# Mutating a Minibinder Against a Bacterial DUF1653 Protein

A tryptophan, set in a β-strand between an isoleucine and a leucine, was the most distinctive residue of the binding site on this target, a bacterial DUF1653 domain-containing protein. Facing it was a minibinder of 75 residues.

Target sequence: MKVKKGIYKHFKGHTYKVIGIGRHSESLEEFVVYINTEDENDIWLRPEKMFLENVTKDGETFPRFQFIKED

Starting binder sequence: MSEIDPDDIDNMDLYEVEVIFEDGGVIKAKVAFLYSEDDRLLVASNPYYNYLAKDLKKKGYDGIKSIIIKKLKKR

Modelled complex:
């Protein structure tokens, strides 16, 4: 499943904007490129597989990022 | 310990990110990657190399055709 552009909520409560998928030129691994909506200088690149993973904490499992809306 | 420590810059891998737009525009900028224990991510906000954010804000986020990521060799 591909991550779509839009606004996502991180499980810690921060809101991020996904602007696209980047590809590593040597490994061909794909990265989600996203920006902290509260600080547009704060740009993140994370493997798409990790972006889509669930997080387990204190016996609870929940999505790392939850799609909220298109921007 | 959820905050990224800016004093770890010497341990960062540097990458070049190239954003190619449908209209033929190209933004090329260096970024640094940090690992965070909380999120296990390969991303960093780095004030020394954050021209990507500046150029993207100026150009806008619409019409992105592709994003290419290249690891730069350490010196």
């Amino acid at each position: 499943m591909k991550v779509k552009k839009g606004i996502y909520k991180h499980f810690k409560g921060h809101t991020y904007k996904v602007i696209g998928i980047g590809r590593h030129s040597e490994s061909l691994e794909e990265f989600v490129v996203y920006i902290n909506t509260e600080d547009e200088n704060d740009i993140w690149l994370r493997p798409e597989k990790m972006f889509l993973e669930n997080v387990t904490k204190d016996g609870e499992t929940f999505p790392r990022f939850q799609f909220i809306k298109e921007d | 310990m959820s905050e990224i420590d800016p004093d770890d810059i010497d341990n960062m891998d540097l990458y070049e990110v190239e954003v190619i737009f449908e209209d033929g525009g190209v933004i090329k900028a260096k970024v640094a990657f940090l690992y965070s224990e909380d999120d296990r991510l390969l991303v960093a906000s780095n004030p020394y190399y954050n021209y990507l954010a500046k150029d993207l804000k100026k150009k806008g986020y619409d019409g992105i055709k592709s994003i290419i990521i290249k690891k730069l060799k350490k010196r």

Every complex described here was modelled, and every binding outcome was predicted from those models, not measured.

In the starting model, the binder's third strand ran past that tryptophan, target W44, while its fourth strand lay along target residues G20 to S25 and its second helix rested on target E40, N41 and I43. Each variant was made from the best design so far, called the parent, and compared with it.

## 1. D38W

The D38W variant was predicted to bind the target far less avidly than the parent. D38, in a binder loop, had packed against target K12 and formed a salt bridge with it. Tryptophan removed the charge and added a bulky ring, either of which may explain why the variant could not be placed reliably on the target.

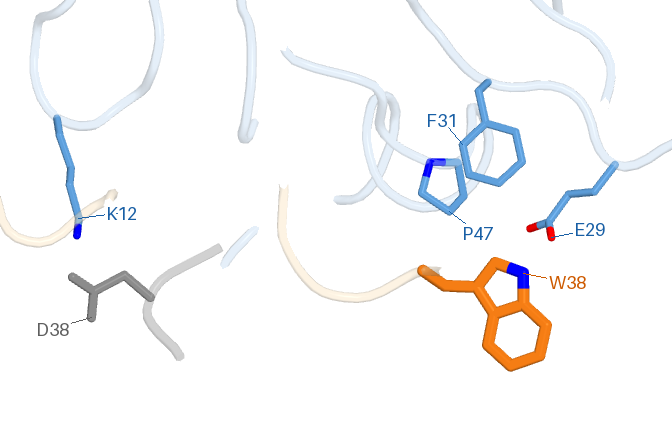
D38W laid onto the parent's pose, with the old side chain in gray, the new one in orange and target K12, E29, F31 and P47 in blue. Dashes in these pictures mark polar contacts in a single prediction; the text goes by what most predictions agree on, which may be fewer bonds.

## 2. L52A

Introduced into the parent, L52A produced essentially no net change in predicted binding. L52, in the binder's second helix, had rested against target I43, which alanine only grazed. Binder S45 also lost its hydrogen bond to the backbone of target N41. New contacts may have compensated: binder V17 met target L45, binder F33 met target F31, and binder K57 formed a salt bridge with target E40. The parent was retained.

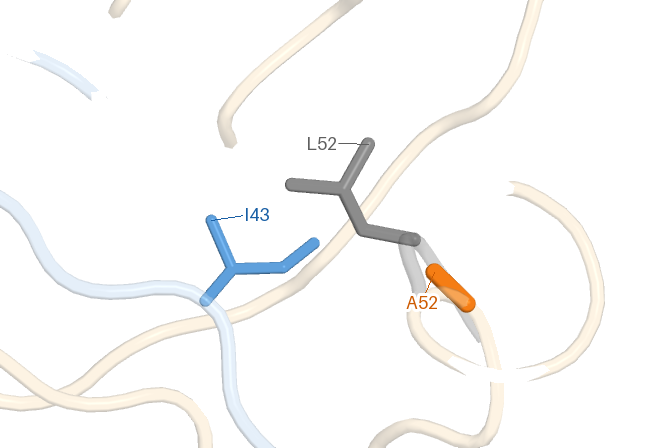
L52A beside target I43.

## 3. I67Y

I67Y likely made the design a far looser binder than the parent. I67, in the binder's fourth strand, had covered target G20, I21, G22 and V33 while its backbone hydrogen-bonded to that of target R23. Glycines offer a shallow surface that an aliphatic side chain can lie closely against. Tyrosine was probably too large for that space, and no dependable binding mode emerged.

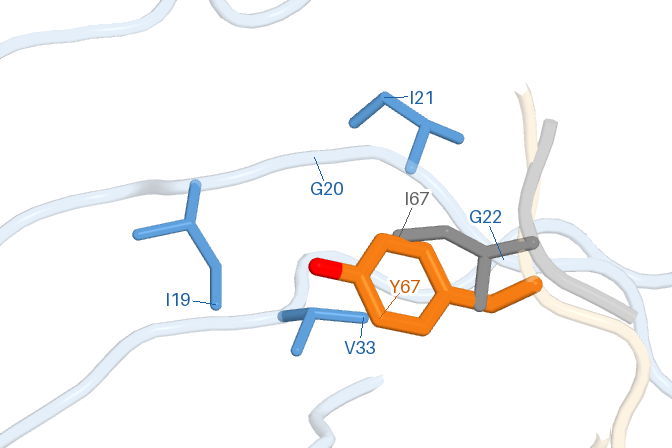
I67Y with target I19, G20, I21, G22 and V33.

## 4. L52I

Against the target, L52I made for a much worse binder in the predictions, leaving the complex uncertain. Since alanine had been tolerated here, losing leucine's contact with target I43 was an unlikely cause. Isoleucine branches next to the backbone, and that shape may have fitted poorly in the binder's helix.

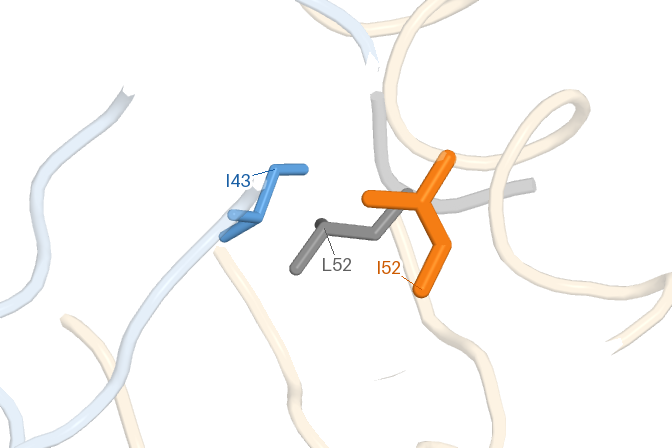
L52I next to target I43.

## 5. I64T

The I64T variant was expected to bind much less avidly than the parent. I64, in a binder loop, had made a hydrophobic contact with target I19. Threonine is also branched but is smaller and polar, so it presumably covered that side chain less well. Modelling gave no trustworthy arrangement in which to check this.

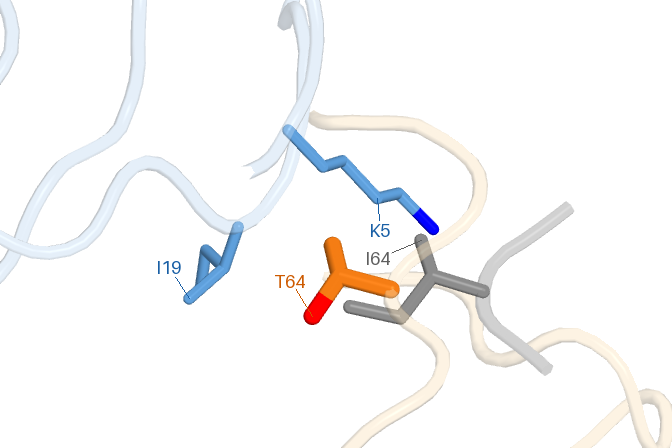
I64T superimposed on the parent's pose, near target K5 and I19.

## 6. Y61D

Placed in the parent, Y61D produced a loss in computed binding. The ring of binder Y61 had reached from a loop across target K17, I19 and I35, and without it the binder's placement was unclear. Although aspartate could in principle pair with the lysine, a short, charged side chain seemed a poor cover for two isoleucines.

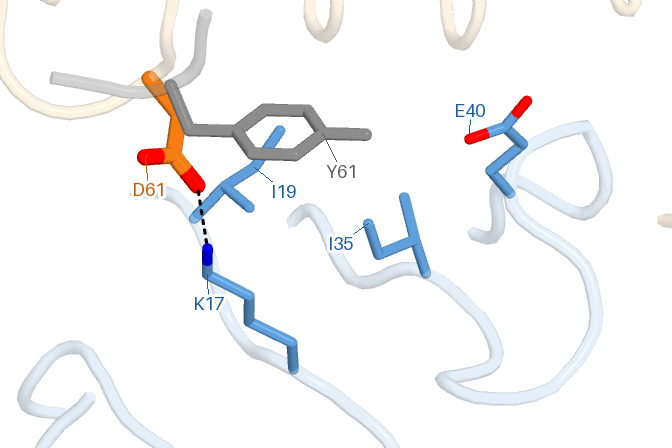
Y61D among target K17, I19, I35 and E40.

## 7. I69D

I69D likely loosened binding greatly relative to the parent. I69, in the binder's fourth strand, had nestled among target G22, R23, H24, F31 and L45, with backbone hydrogen bonds to target R23 and S25. The variant found no convincing position, probably because burying a carboxylate beside phenylalanine and leucine is costly.

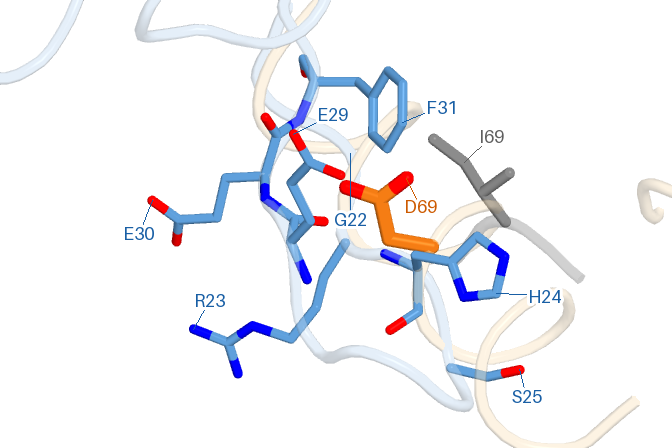
I69D overlaid on the parent's pose, with target G22, R23, H24, S25, E29, E30 and F31.

## 8. K70D

K70D made for a binder of roughly unchanged predicted affinity. K70, also in the binder's fourth strand, had only brushed target S25, whereas aspartate hydrogen-bonded to it. Meanwhile, binder S45 lost its bond to the backbone of target N41. Tolerance of a charge reversal suggested a peripheral position, and the mutation was not carried forward.

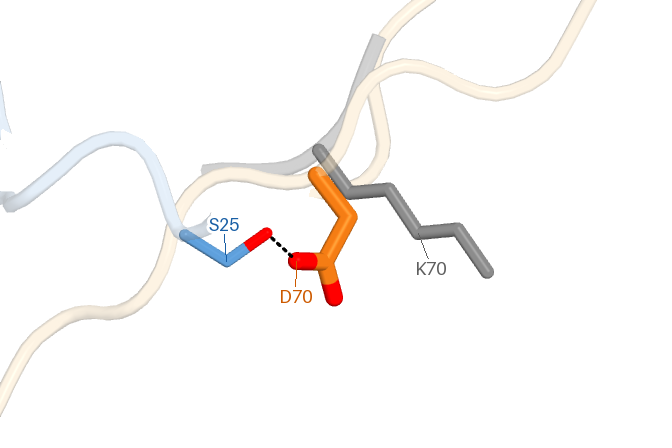
K70D beside target S25.

## 9. L41P

The L41P variant was predicted to bind about as well as the parent. L41, in the binder's third strand, had leaned on target W44 and R46, while proline made only glancing contact with target P47 and M50. Binder R40 gained a salt bridge with target E53, and binder A44 settled against target W44, perhaps offsetting the loss. The parent stayed in place.

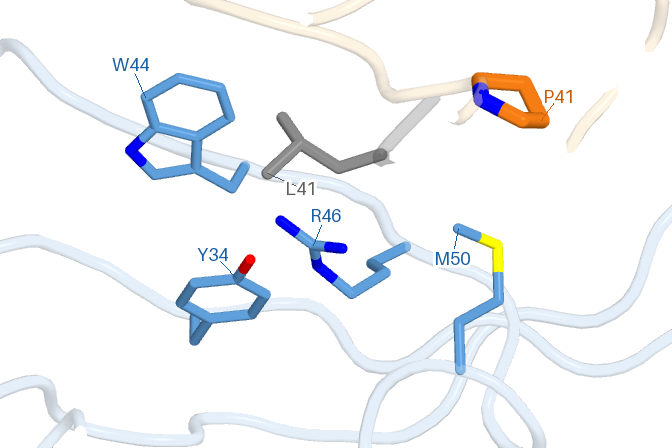
L41P with target Y34, W44, R46 and M50.

## 10. A53L

Introduced into the parent, A53L produced a large loss in predicted binding. A53 sat where the binder's second helix met target N41 and I43. Leucine probably needed more room than this close approach allowed, and the variant yielded no reliable complex.

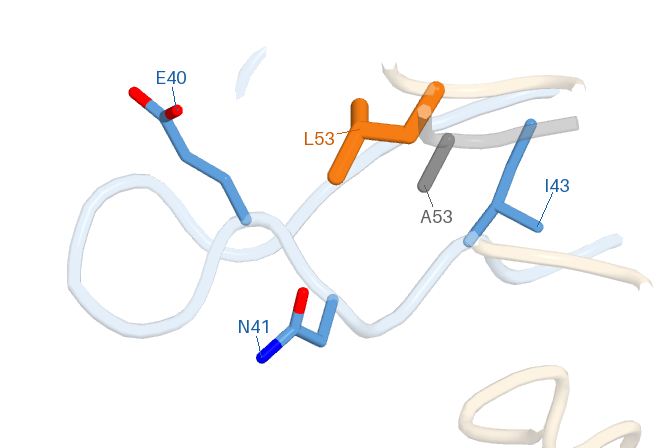
A53L facing target E40, N41 and I43.

## 11. A53F

A53F likely made the design a looser binder than the parent. A rigid aromatic ring replaced the methyl group that had touched target N41 and I43, and crowding was again a plausible cause. With the binding mode unresolved, the contacts could not explain why the penalty was milder than for leucine.

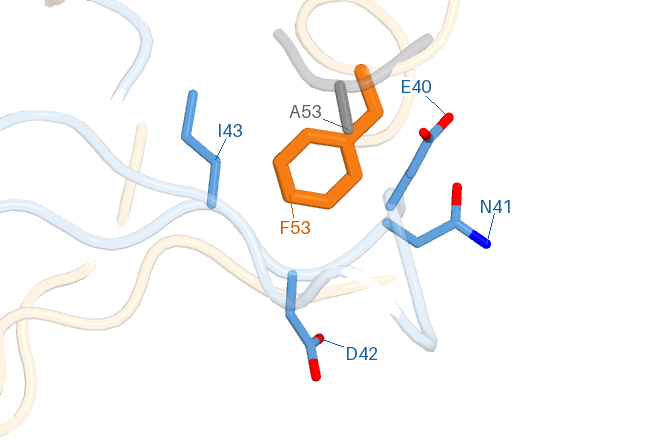
A53F near target E40, N41, D42 and I43.

## 12. I69Q

Against the target, I69Q was computed to make a far worse binder, with no well-defined complex. Glutamine is neutral, so charge alone seemed insufficient to explain the earlier aspartate result. Both variants suggested that binder position 69 needed a nonpolar side chain against target F31 and L45.

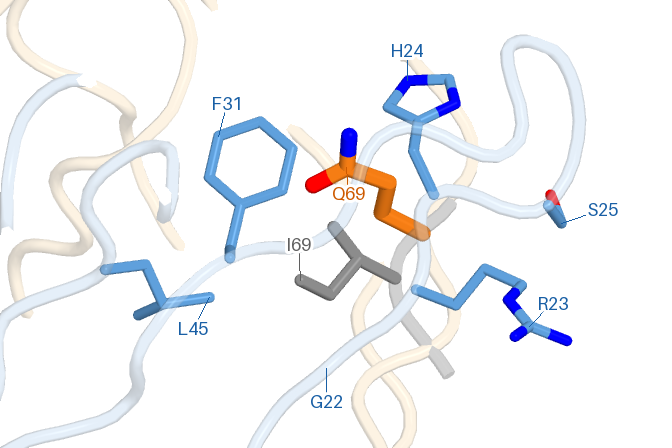
I69Q laid onto the parent's pose, among target G22, R23, H24, S25, F31 and L45.

## 13. A53W

The A53W variant was expected to bind far less avidly than the parent. Tryptophan put the largest side chain where binder A53 had fitted against target N41 and I43, and no credible arrangement resulted. Together with leucine and phenylalanine, it pointed to a shortage of space, although the penalties did not track size exactly.

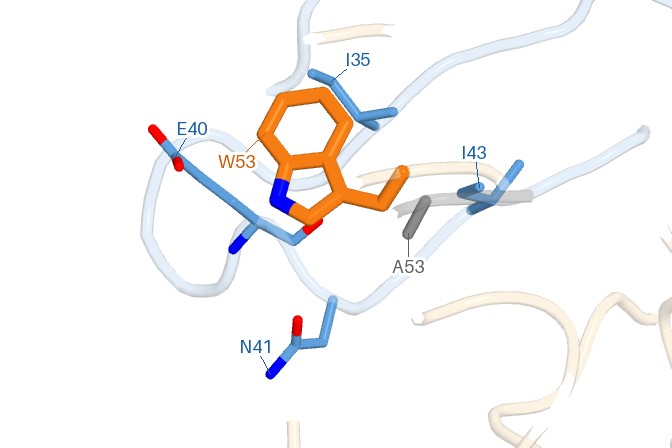
A53W with target I35, E40, N41 and I43.

## 14. I67V

In the parent, I67V produced a loss in modelled binding. Valine kept the branching of binder I67 but was one carbon shorter, and even this left the binder's position in doubt. That carbon may have been needed to cover the surface formed by target G20, I21, G22 and V33.

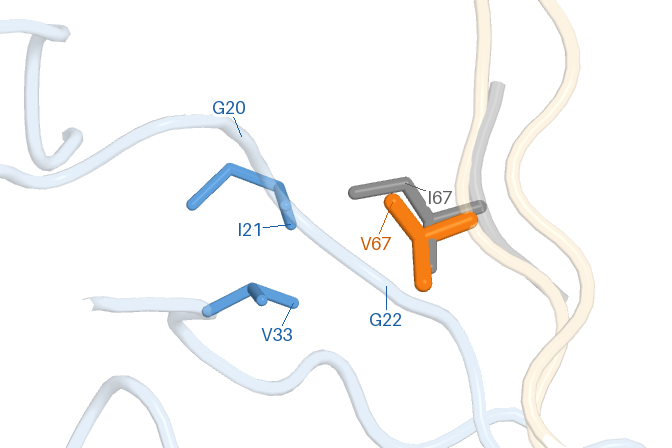
I67V over target G20, I21, G22 and V33.

## 15. L56Y

L56Y likely made binding much looser than the parent's. L56, in the binder's second helix, had only skimmed target I19 and I43, so lost contact explained little. Tyrosine may have crowded the interface or disturbed the binder's own packing, but the model was too uncertain to tell.

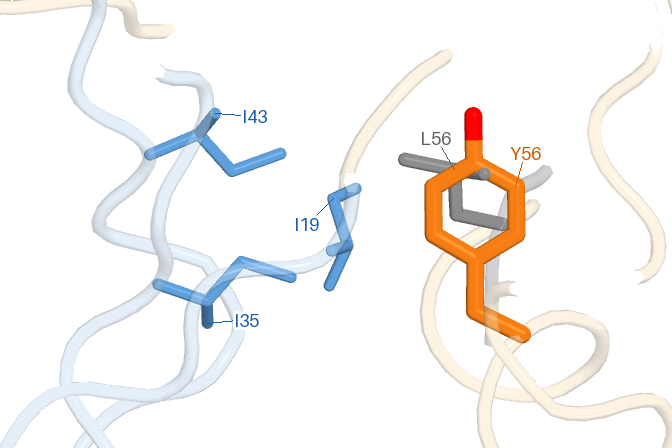
L56Y superimposed on the parent's pose, beside target I19, I35 and I43.

## 16. I67L

I67L made for a worse binder in the predictions, again without a settled binding mode. Leucine matches isoleucine in size and closely in hydrophobicity but branches farther from the backbone. Alongside tyrosine and valine, it suggested that the surface around target G20, G22 and V33 selected for shape as well as volume.

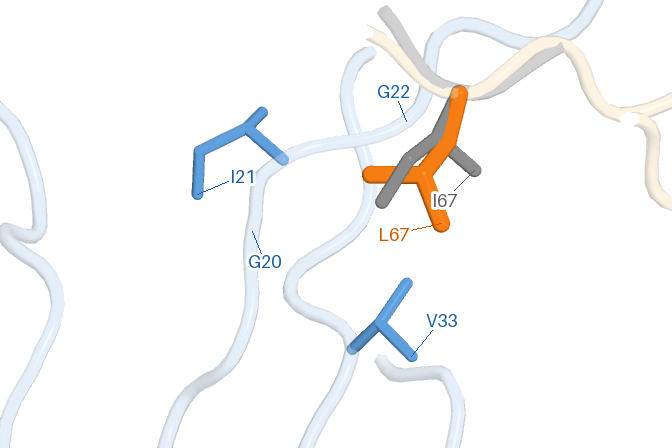
I67L against target G20, I21, G22 and V33.

## 17. L41S

The L41S variant was predicted to bind far more avidly than the parent. Serine kept leucine's contacts with target W44 and R46, and binder D39 gained one with target W44. Binder S45 lost its hydrogen bond to target N41, and binder A53 eased away from target I43.

These shifts did not readily explain so large a gain. A small polar residue may have let the third strand sit more comfortably while preserving the contacts that proline gave up. This variant became the parent.

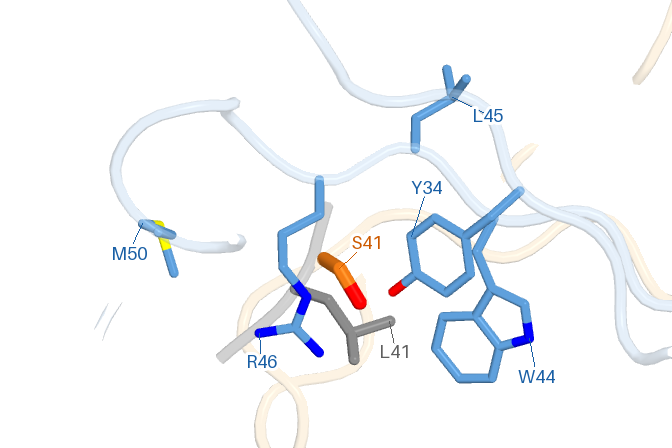
L41S with target Y34, W44, L45, R46 and M50.

## 18. A53G

Introduced into the parent carrying L41S, A53G produced a loss in predicted binding. Binder A53 had lightly touched target E40, N41 and I43, and glycine no longer reached N41. Binder K57 traded a hydrogen bond to target N41 for a salt bridge with target E40, while binder Y61 lost contact with that glutamate. Glycine's flexibility may also have destabilized the helix. Alanine was kept.

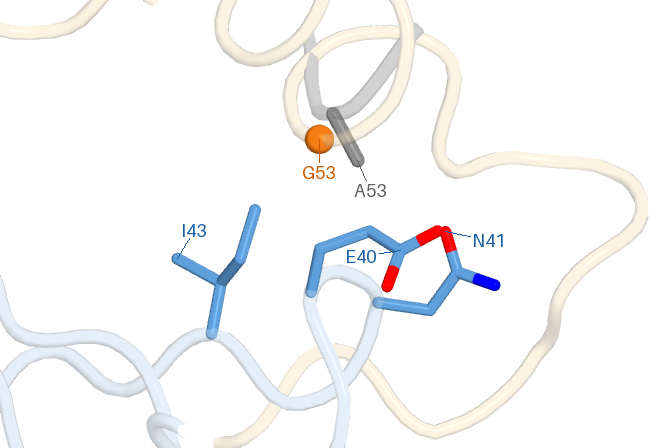
A53G near target E40, N41 and I43.

## 19. V43R

V43R likely made the design a tighter binder than the parent. V43, in the binder's third strand, had lain against target W44. Arginine preserved that contact and added a salt bridge with target D42, a plausible source of the gain, since its long chain can rest on a ring while its tip reaches a carboxylate.

Elsewhere, salt bridges formed between binder D39 and target R46 and between binder K57 and target E40. Binder D39, S41 and K57 lost their respective interactions with target W44, R46 and N41. The mutation was carried forward.

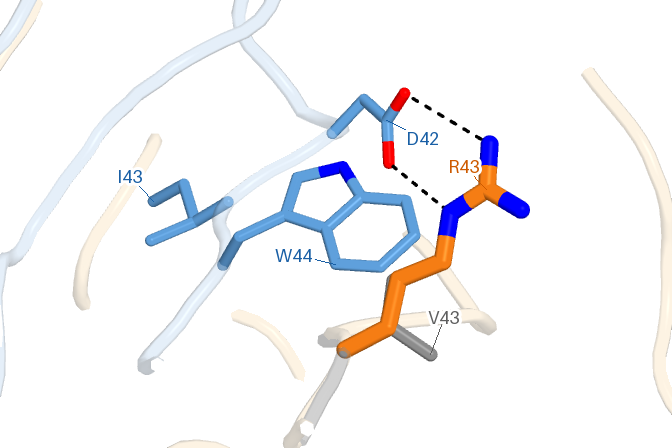
V43R beside target D42, I43 and W44.

## The resulting design

The best design overall combined L41S and V43R and was predicted to bind far better than the starting binder.

Final binder sequence: MSEIDPDDIDNMDLYEVEVIFEDGGVIKAKVAFLYSEDDRSLRASNPYYNYLAKDLKKKGYDGIKSIIIKKLKKR

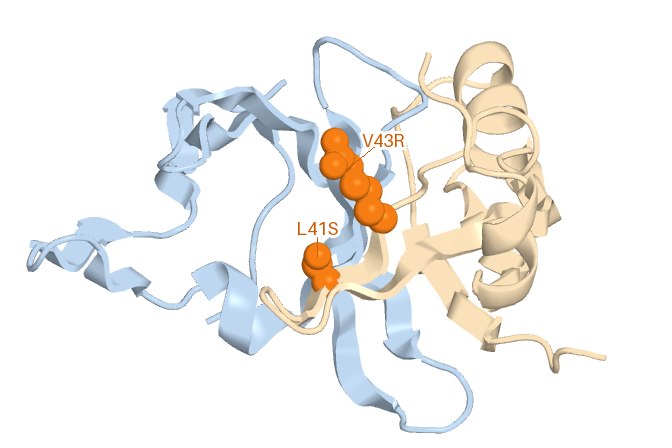
The whole final complex, with the target in pale blue, the binder in pale orange and the side chains changed by L41S and V43R as orange spheres.

## What this target wants from a binder

The predictions favored backbone pairing along two stretches of the target. In the final model, binder L42 and A44 hydrogen-bonded to target L45 and I43, while binder I67 and I69 paired with the target strand around R23 and S25.

Closely fitted hydrophobic side chains supported that pairing. Binder position 67 favored isoleucine over valine, leucine or tyrosine. Binder I69 against target F31 and L45, I64 against target I19, and Y61 across target K17, I19 and I35 all fared better than the polar or charged replacements tried.

Around target W44, the predictions favored a small serine at binder position 41 and an arginine at 43 that could also reach target D42. Binder D39 and K57 supplied complementary charges for target R46 and E40.

In the binder's second helix, they favored alanine at 53 over both bulky residues and glycine, and disfavored isoleucine at 52 and tyrosine at 56. Tryptophan at binder loop position 38 was also a choice to avoid, whereas alanine at 52, proline at 41 and aspartate at 70 were tolerated without a predicted gain.